Engineer: A glutamate on a loop of the target, L-rhamnose mutarotase from Microbacteriaceae, is ringed by arginines from our 93-residue minibinder.

The target sequence is: MTSRPTGETRVRRIAAVIGLPPENRDEYERLHREVWPAVLERIALSHIRNYSIYRHGDTLFSYFEYVGEDFEADMAAMASDPESQRWVSICHPLQRPFPERGEDEWWMRIDEVFHTD

The starting binder is: QPPVSFKPGMSRAELMAAILELARRYIREMNRGRRRRRRRRNRRRMSRIRLFLSHMSYAQLRALLQELIAAKTPEARRQLIREILRLINSFPI

Backbone model:
């Protein structure tokens, strides 16, 4: 297979959901108004862009795009980063994972049913 | 199976091998699904744990092995391994 003629970046789109109990809403949203600079830097270093989290009722919806070369390696680098671990240790107790999530999931991955560039 | 021990002066490779052996033992004990599906799932888990460890510093690897060995029950060790898997499968924020 010949190389592509364009400079288009391959984009992997990832969407997921998790519960957010009402008693934790204010704290969770407060934290995300000022995400730590080191966490934002780690996200960028792992080739994640267009990362958004939306809330409706007691459900958080996340979306991000991955534009790197090796998704598993970039996620592992993030998971092993001490500042990212500290951030996650604060956020995970505020969330309530769905019981029907996949094996080993925290956020439940959801299907993409439509996309346009 | 031989006990996994901490020895002063272990190399990075030895620390990783010891942690991976402990993870393998406890993931193997997770009995879910048919044997073939379980083996495939466990291989993916081990591969992800290896990548996670490959990004840790020497001090982090040493501390993690010490924590795993200091755990007083097999359940406490399993819980540590589940935590690693949770971190690896978490979203960034």
């Amino acid at each position: 297979m010949t190389s592509r003629p364009t400079g288009e970046t391959r984009v992997r789109r990832i969407a997921a959901v998790i519960g957010l109990p009402p008693e934790n809403r204010d704290e969770y949203e407060r934290l995300h108004r000022e995400v730590w600079p080191a966490v934002l830097e780690r996200i960028a270093l792992s080739h994640i862009r267009n990362y958004s989290i939306y809330r409706h009722g007691d459900t958080l919806f996340s979306y991000f795009e991955y534009v790197g070369e090796d998704f598993e390696a970039d996620m592992a680098a993030m998971a092993s980063d001490p500042e990212s671990q500290r951030w996650v240790s604060i956020c995970h107790p505020l969330q309530r994972p769905f019981p029907e999530r996949g094996e080993d999931e925290w956020w439940m991955r959801i299907d993409e049913v439509f996309h346009t560039d | 199976q031989p006990p996994v021990s901490f020895k002063p002066g272990m190399s990075r490779a030895e620390l990783m091998a010891a942690i991976l052996e402990l993870a393998r033992r406890y993931i193997r004990e997770m009995n879910r699904g048919r044997r073939r599906r379980r083996r495939r799932r466990n291989r993916r888990r081990m591969s992800r744990i290896r990548l996670f460890l490959s990004h840790m510093s020497y001090a982090q690897l040493r501390a993690l092995l010490q924590e795993l060995i200091a755990a007083k029950t097999p359940e406490a060790r399993r819980q540590l391994i589940r935590e690693i898997l949770r971190l690896i499968n978490s979203f960034p924020i």

Analyst: That glutamate is the target's E103. Every structure and binding effect we discuss is inferred by computation, not observed. Each design edits the parent sequence, meaning the best binder so far.

Engineer: The binder's last residue, I93, nestles among target H32, V35, I43, Y51 and W87. If we introduce I93Q, should we expect an improvement?

Analyst: No, expect a decline. Glutamine lies against target W87 and V88 but leaves H32, V35 and I43, while its backbone hydrogen-bonds to Y51 and Q95. A polar amide probably suits this largely hydrophobic pocket poorly.

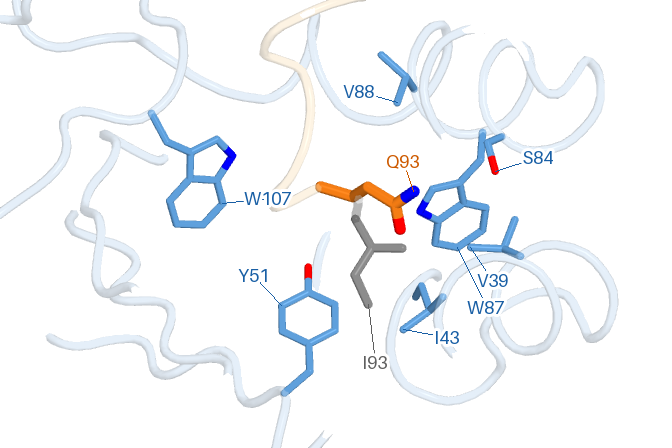
I93Q, with the old side chain gray, the new one orange, and target I43, Y51, W87 and V88 blue. Each close-up shows one of several predicted models, with close polar atoms joined by dashes; the text goes by what most predictions agree on, which may be fewer bonds.

Engineer: Binder F91 touches target I14, A16, F64, W107 and R109. Does F91Y hold the target more firmly than the parent sequence does?

Analyst: No, about as firmly, by prediction. Tyrosine keeps target F64 and shifts toward F71 and M75, perhaps trading one hydrophobic patch for a comparable one. F91 stays.

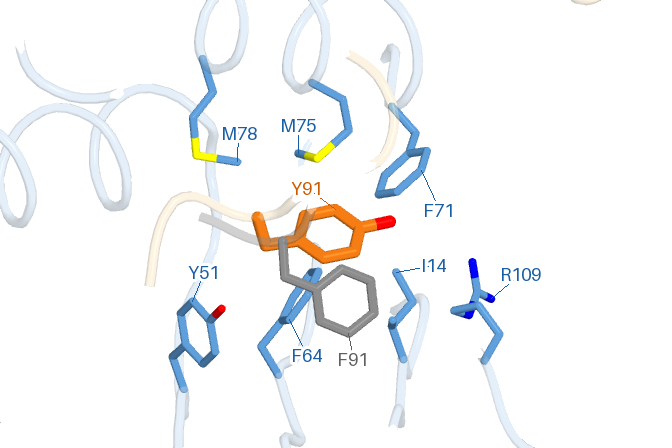
F91Y among target I14, F64, F71 and M75.

Engineer: Binder L87, in the fourth helix, rests on target V88. Is L87K better, worse or the same for binding?

Analyst: Predicted to be about the same. Lysine only grazes target A79, while binder R45 settles against target D104, which may offset the lost contact. The leucine is kept.

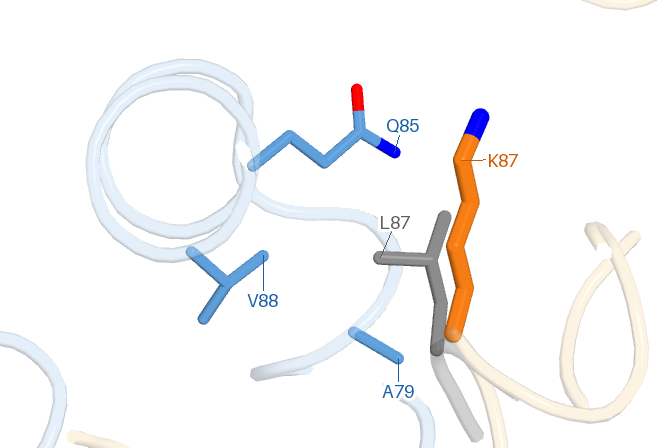
L87K near target A79, Q85 and V88.

Engineer: R32, in a binder loop, forms a salt bridge with target E103. Up, down or flat: how does R32K affect binding?

Analyst: Flat, as modelled, so R32 remains. Lysine keeps the charge but finds no lasting partner, suggesting that this particular bridge adds little.

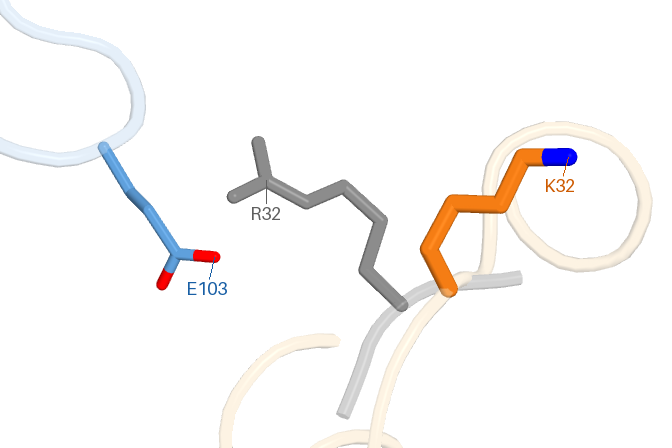
R32K with target E103.

Engineer: Back to binder L87, against target V88. Should we expect L87V to improve the design?

Analyst: No, expect a decline. No reliable bound arrangement emerges, so contacts cannot explain it. Valine is shorter and branches next to the backbone, which may suit the helix less than leucine or lysine does.

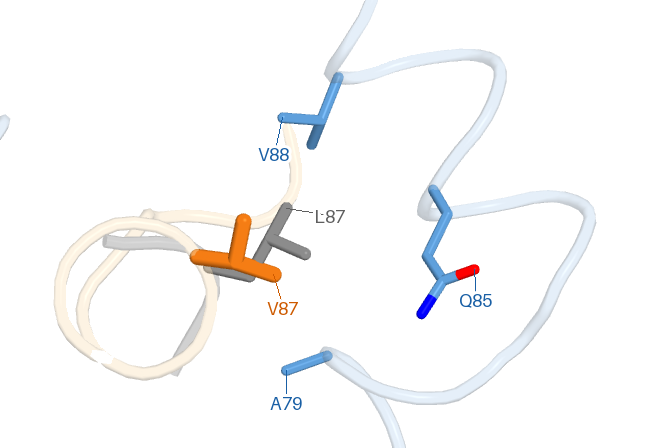
L87V near target A79, Q85 and V88.

Engineer: F52, in the binder's second helix, lies over target A79 and S80. Does F52M leave the target more firmly bound?

Analyst: Yes, more firmly in the prediction, and this design becomes the parent sequence. Methionine covers the same target residues, so the contacts offer no clear explanation. Its flexible chain may follow this surface of small side chains better than a rigid ring.

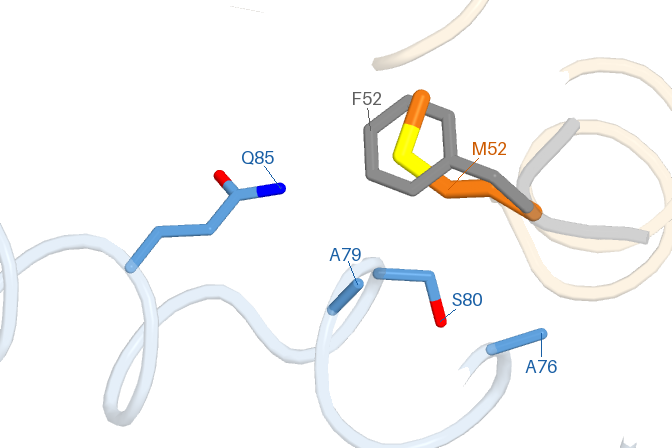
F52M beside target A76, A79 and S80.

Engineer: A turn along that helix, binder H55 meets target A76 and A77. Is H55I better than the new parent sequence, worse or the same?

Analyst: Far worse, by prediction. Isoleucine keeps both alanines and adds target S80, but binder F91 loses target I14 and W107. The branched side chain may shift how the helix sits and disturb the binder's tail.

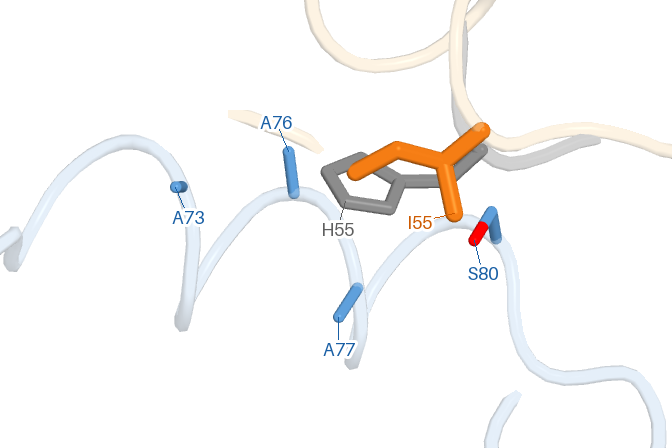
H55I beside target A76, A77 and S80.

Engineer: In that tail, binder P92 contacts target I43, Y51 and M78. Does P92H send binding up, down or leave it flat?

Analyst: Up, as computed, and the edit joins F52M in the parent sequence. Histidine hydrogen-bonds to target S62 and lies against F64 and W107. A ring with polar nitrogens plausibly suits a serine among aromatics. Neighbours rearrange too: binder L85 gains target D104, while binder R86 leaves the target's own H92 and approaches target R101.

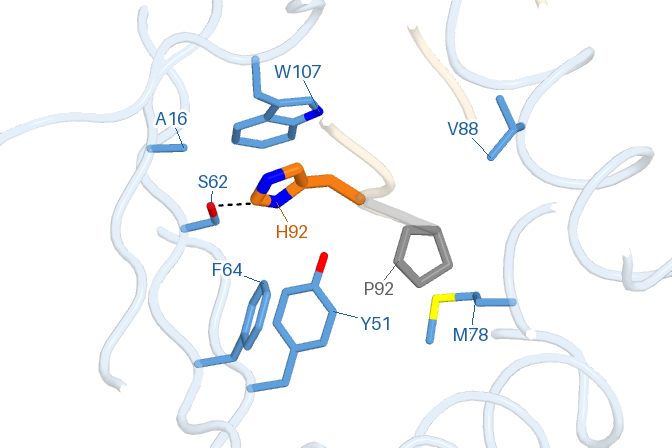
P92H among target Y51, S62, F64 and W107.

Engineer: Binder R86 now leans on target W106, close to the like charge of R101. If we introduce R86W, should the binder improve?

Analyst: Yes, improvement is expected, and R86W is carried forward. Tryptophan spreads across target H92, D104, E105 and W106 and hydrogen-bonds to the E105 backbone. Broader packing and removal of a repulsion probably both help, although binder R82 now sits near target R101.

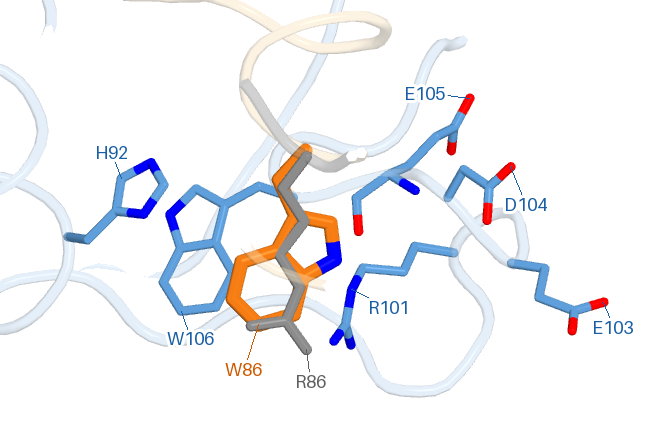
R86W with target H92, R101, D104, E105 and W106.

Engineer: Binder H55 still sits on target A76 and A77. Is the target held more firmly with H55Y?

Analyst: No, about as firmly in the model, so histidine stays. Tyrosine covers the same alanines. Given the isoleucine result, this patch seems to prefer a flat ring to a branched aliphatic chain.

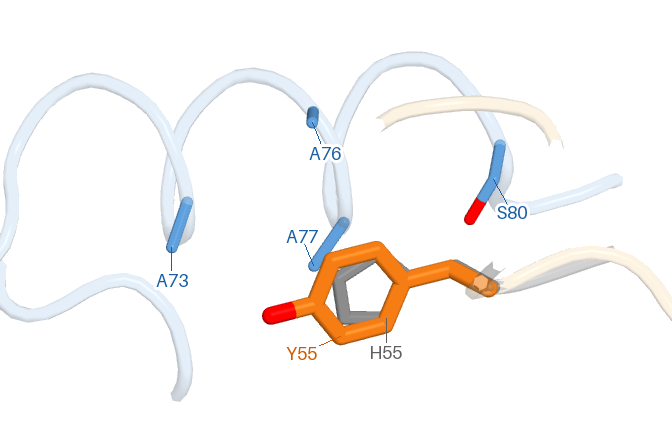
H55Y beside target A73, A76 and A77.

Engineer: In the parent sequence, binder loop residue R38 pairs with target E103. Is R38Q better, worse or the same?

Analyst: Much the same, by prediction, and it is not adopted. Glutamine makes no stable contact with the target. Other binder arginines still engage E103, which probably makes this one dispensable.

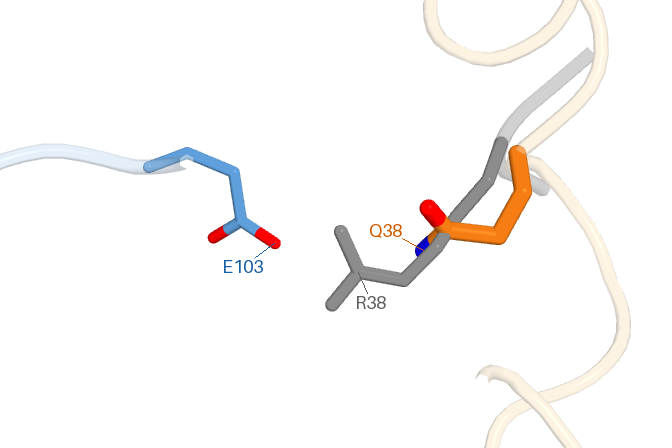
R38Q with target E103.

Engineer: Binder R41, on the second helix, both presses against target E103 and forms a salt bridge with it. Up, down or flat for R41Q?

Analyst: Flat is the prediction, and R41 stays. Glutamine only brushes target E103 and D104. Binder R82 also moves away from target R101, so reduced repulsion may compensate, or the remaining bridges may suffice.

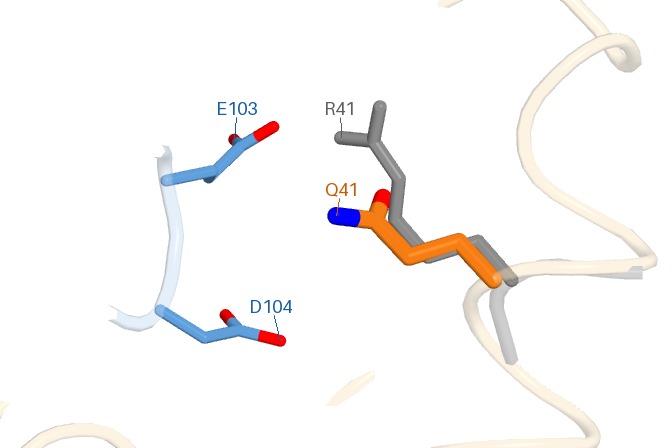
R41Q near target E103 and D104.

Engineer: Binder L87 touches target V88 in this parent sequence too. Should we expect a gain from L87V with F52M/R86W/P92H in place?

Analyst: No, expect a decline again. Valine contacts target A79 in place of V88. Lysine also gave up V88 without a clear cost, so valine's short, branched shape is a likelier cause than that loss alone.

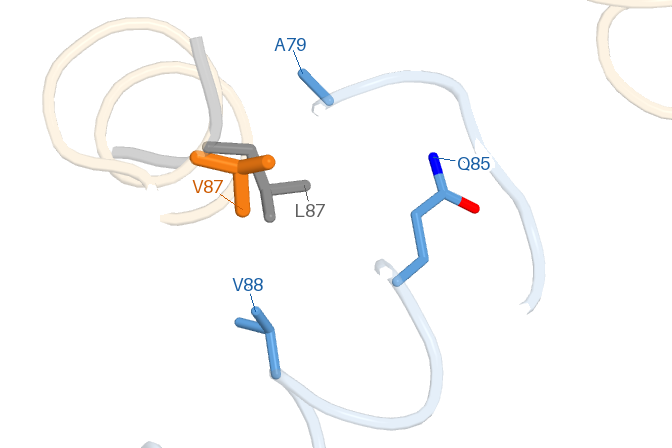
L87V with target A79, Q85 and V88.

Engineer: N31, in the binder's first helix, has no persistent contact with the target. Does N31A tighten binding?

Analyst: No, predicted binding is about as firm, and N31 is retained. Alanine makes no lasting contact either. The bridge from binder R38 to target E103 disappears, again at no evident cost.

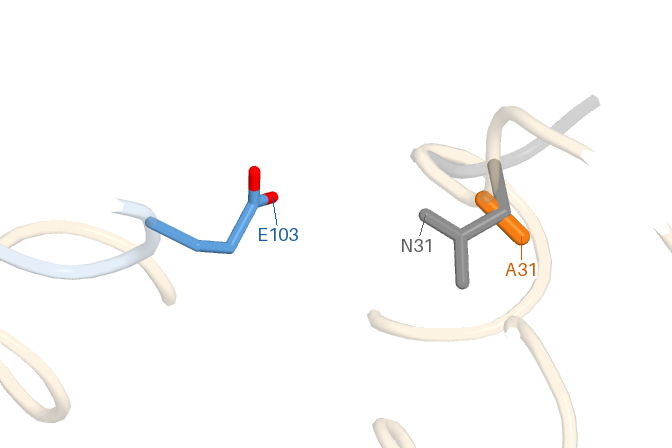
N31A with target E103.

Engineer: Binder L85, in the fourth helix, lies against target D104. Does L85K come out better, worse or the same?

Analyst: Far worse in the prediction. A lysine near an aspartate looks attractive, but the design has no dependable bound pose from which to read contacts. Leucine may help hold the binder's helices together, a job that a charged side chain does poorly.

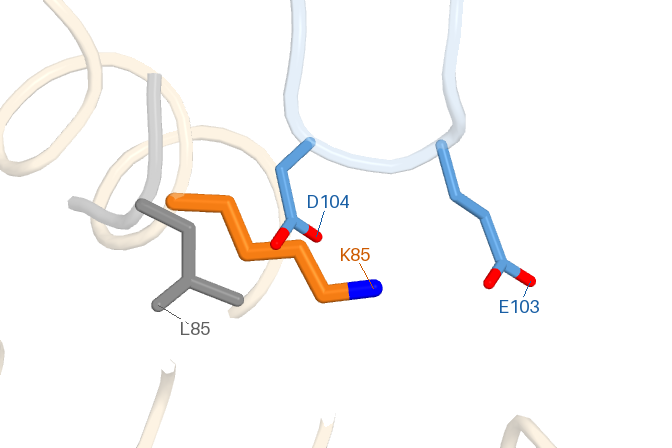
L85K near target E103 and D104.

Engineer: Binder M52 covers target A79 and S80. Up, down or flat with M52A?

Analyst: Down, as modelled. Alanine makes a backbone hydrogen bond to target S80 but loses the packing. Taken with phenylalanine, this suggests that the position needs both reach and flexibility.

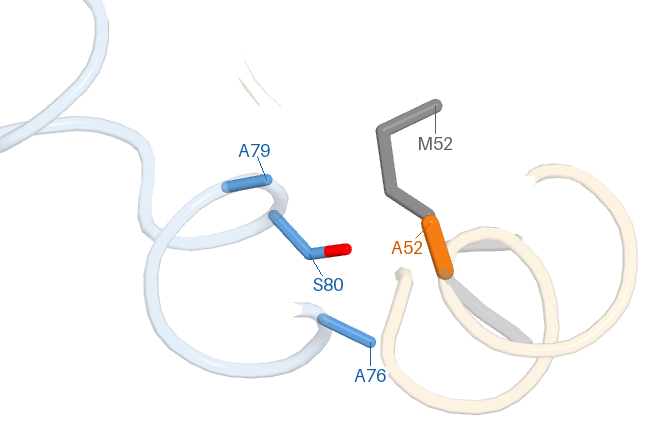
M52A beside target A76, A79 and S80.

Engineer: R34 is another binder loop arginine paired with target E103. If we introduce R34A, should we expect improvement?

Analyst: No, expect no meaningful change, and the parent sequence stands. Alanine loses touch with the target, and binder R38 loses its bridge as well. These loop pairings are probably weak because water competes for the charges.

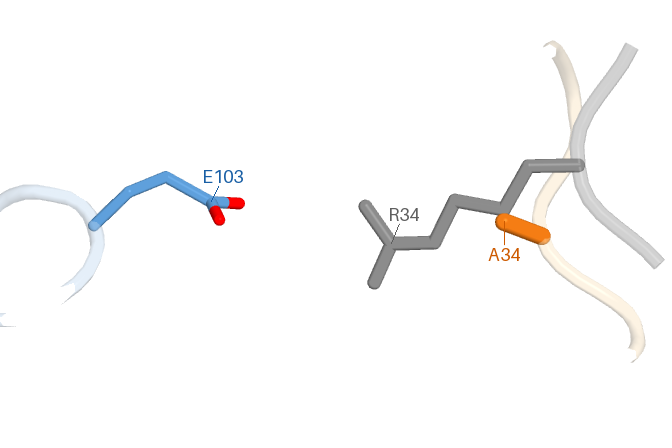
R34A with target E103.

Engineer: The binder's H92 hydrogen-bonds to target S62 and rests on W107. Does H92W bind the target more firmly?

Analyst: No, about as firmly, by prediction, so histidine remains. Tryptophan reaches target I14, A15, A16, Y51, S62, F64 and W107 but lacks the hydrogen bond. The extra packing may merely repay that loss.

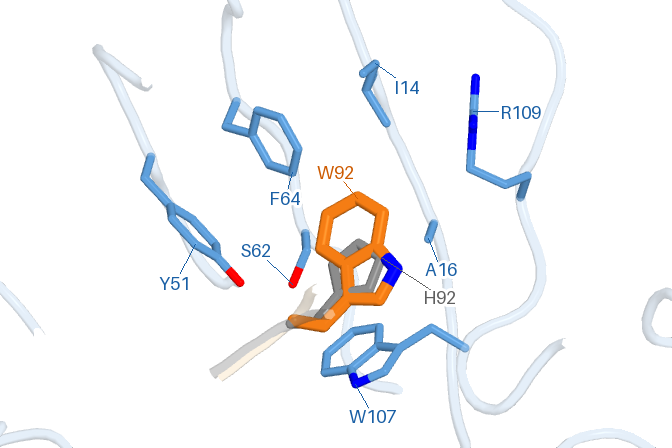
H92W among target I14, A16, Y51, S62, F64 and W107.

Engineer: Which design is best overall?

Analyst: F52M/R86W/P92H, which is predicted to bind far better than the start and has a confidently modelled interface. Its sequence is: QPPVSFKPGMSRAELMAAILELARRYIREMNRGRRRRRRRRNRRRMSRIRLMLSHMSYAQLRALLQELIAAKTPEARRQLIREILWLINSFHI

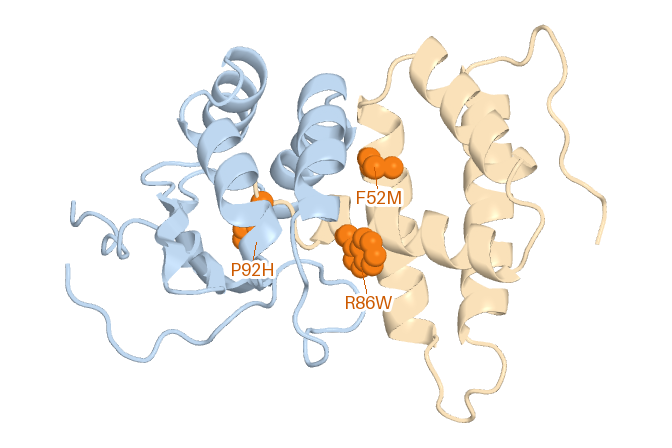
The final complex, with the target pale blue, the binder pale orange and the F52M/R86W/P92H side chains as orange spheres.

Engineer: What does this target want from a binder?

Analyst: The predictions favor a tail that fills the target's pocket. That means hydrophobic isoleucine at binder position 93, among target V35, I43, Y51 and W87, and an aromatic ring at binder 92, where histidine bonds to target S62 and tryptophan does about as well. Phenylalanine and tyrosine both serve at binder 91.

On the binder's fourth helix, they favor tryptophan at 86, against the target loop from D104 to W106, flanked by leucines at 85 and 87, though 87 tolerates lysine. On the second helix, they favor flexible methionine at 52 and a flat ring at 55, over the target's alanine-rich stretch from A76 to S80. Binder arginines surround target E103, but each one tested appears individually replaceable.

The binder edits they disfavor are glutamine at 93, valine at 87, alanine at 52 and, most strongly, isoleucine at 55 and lysine at 85.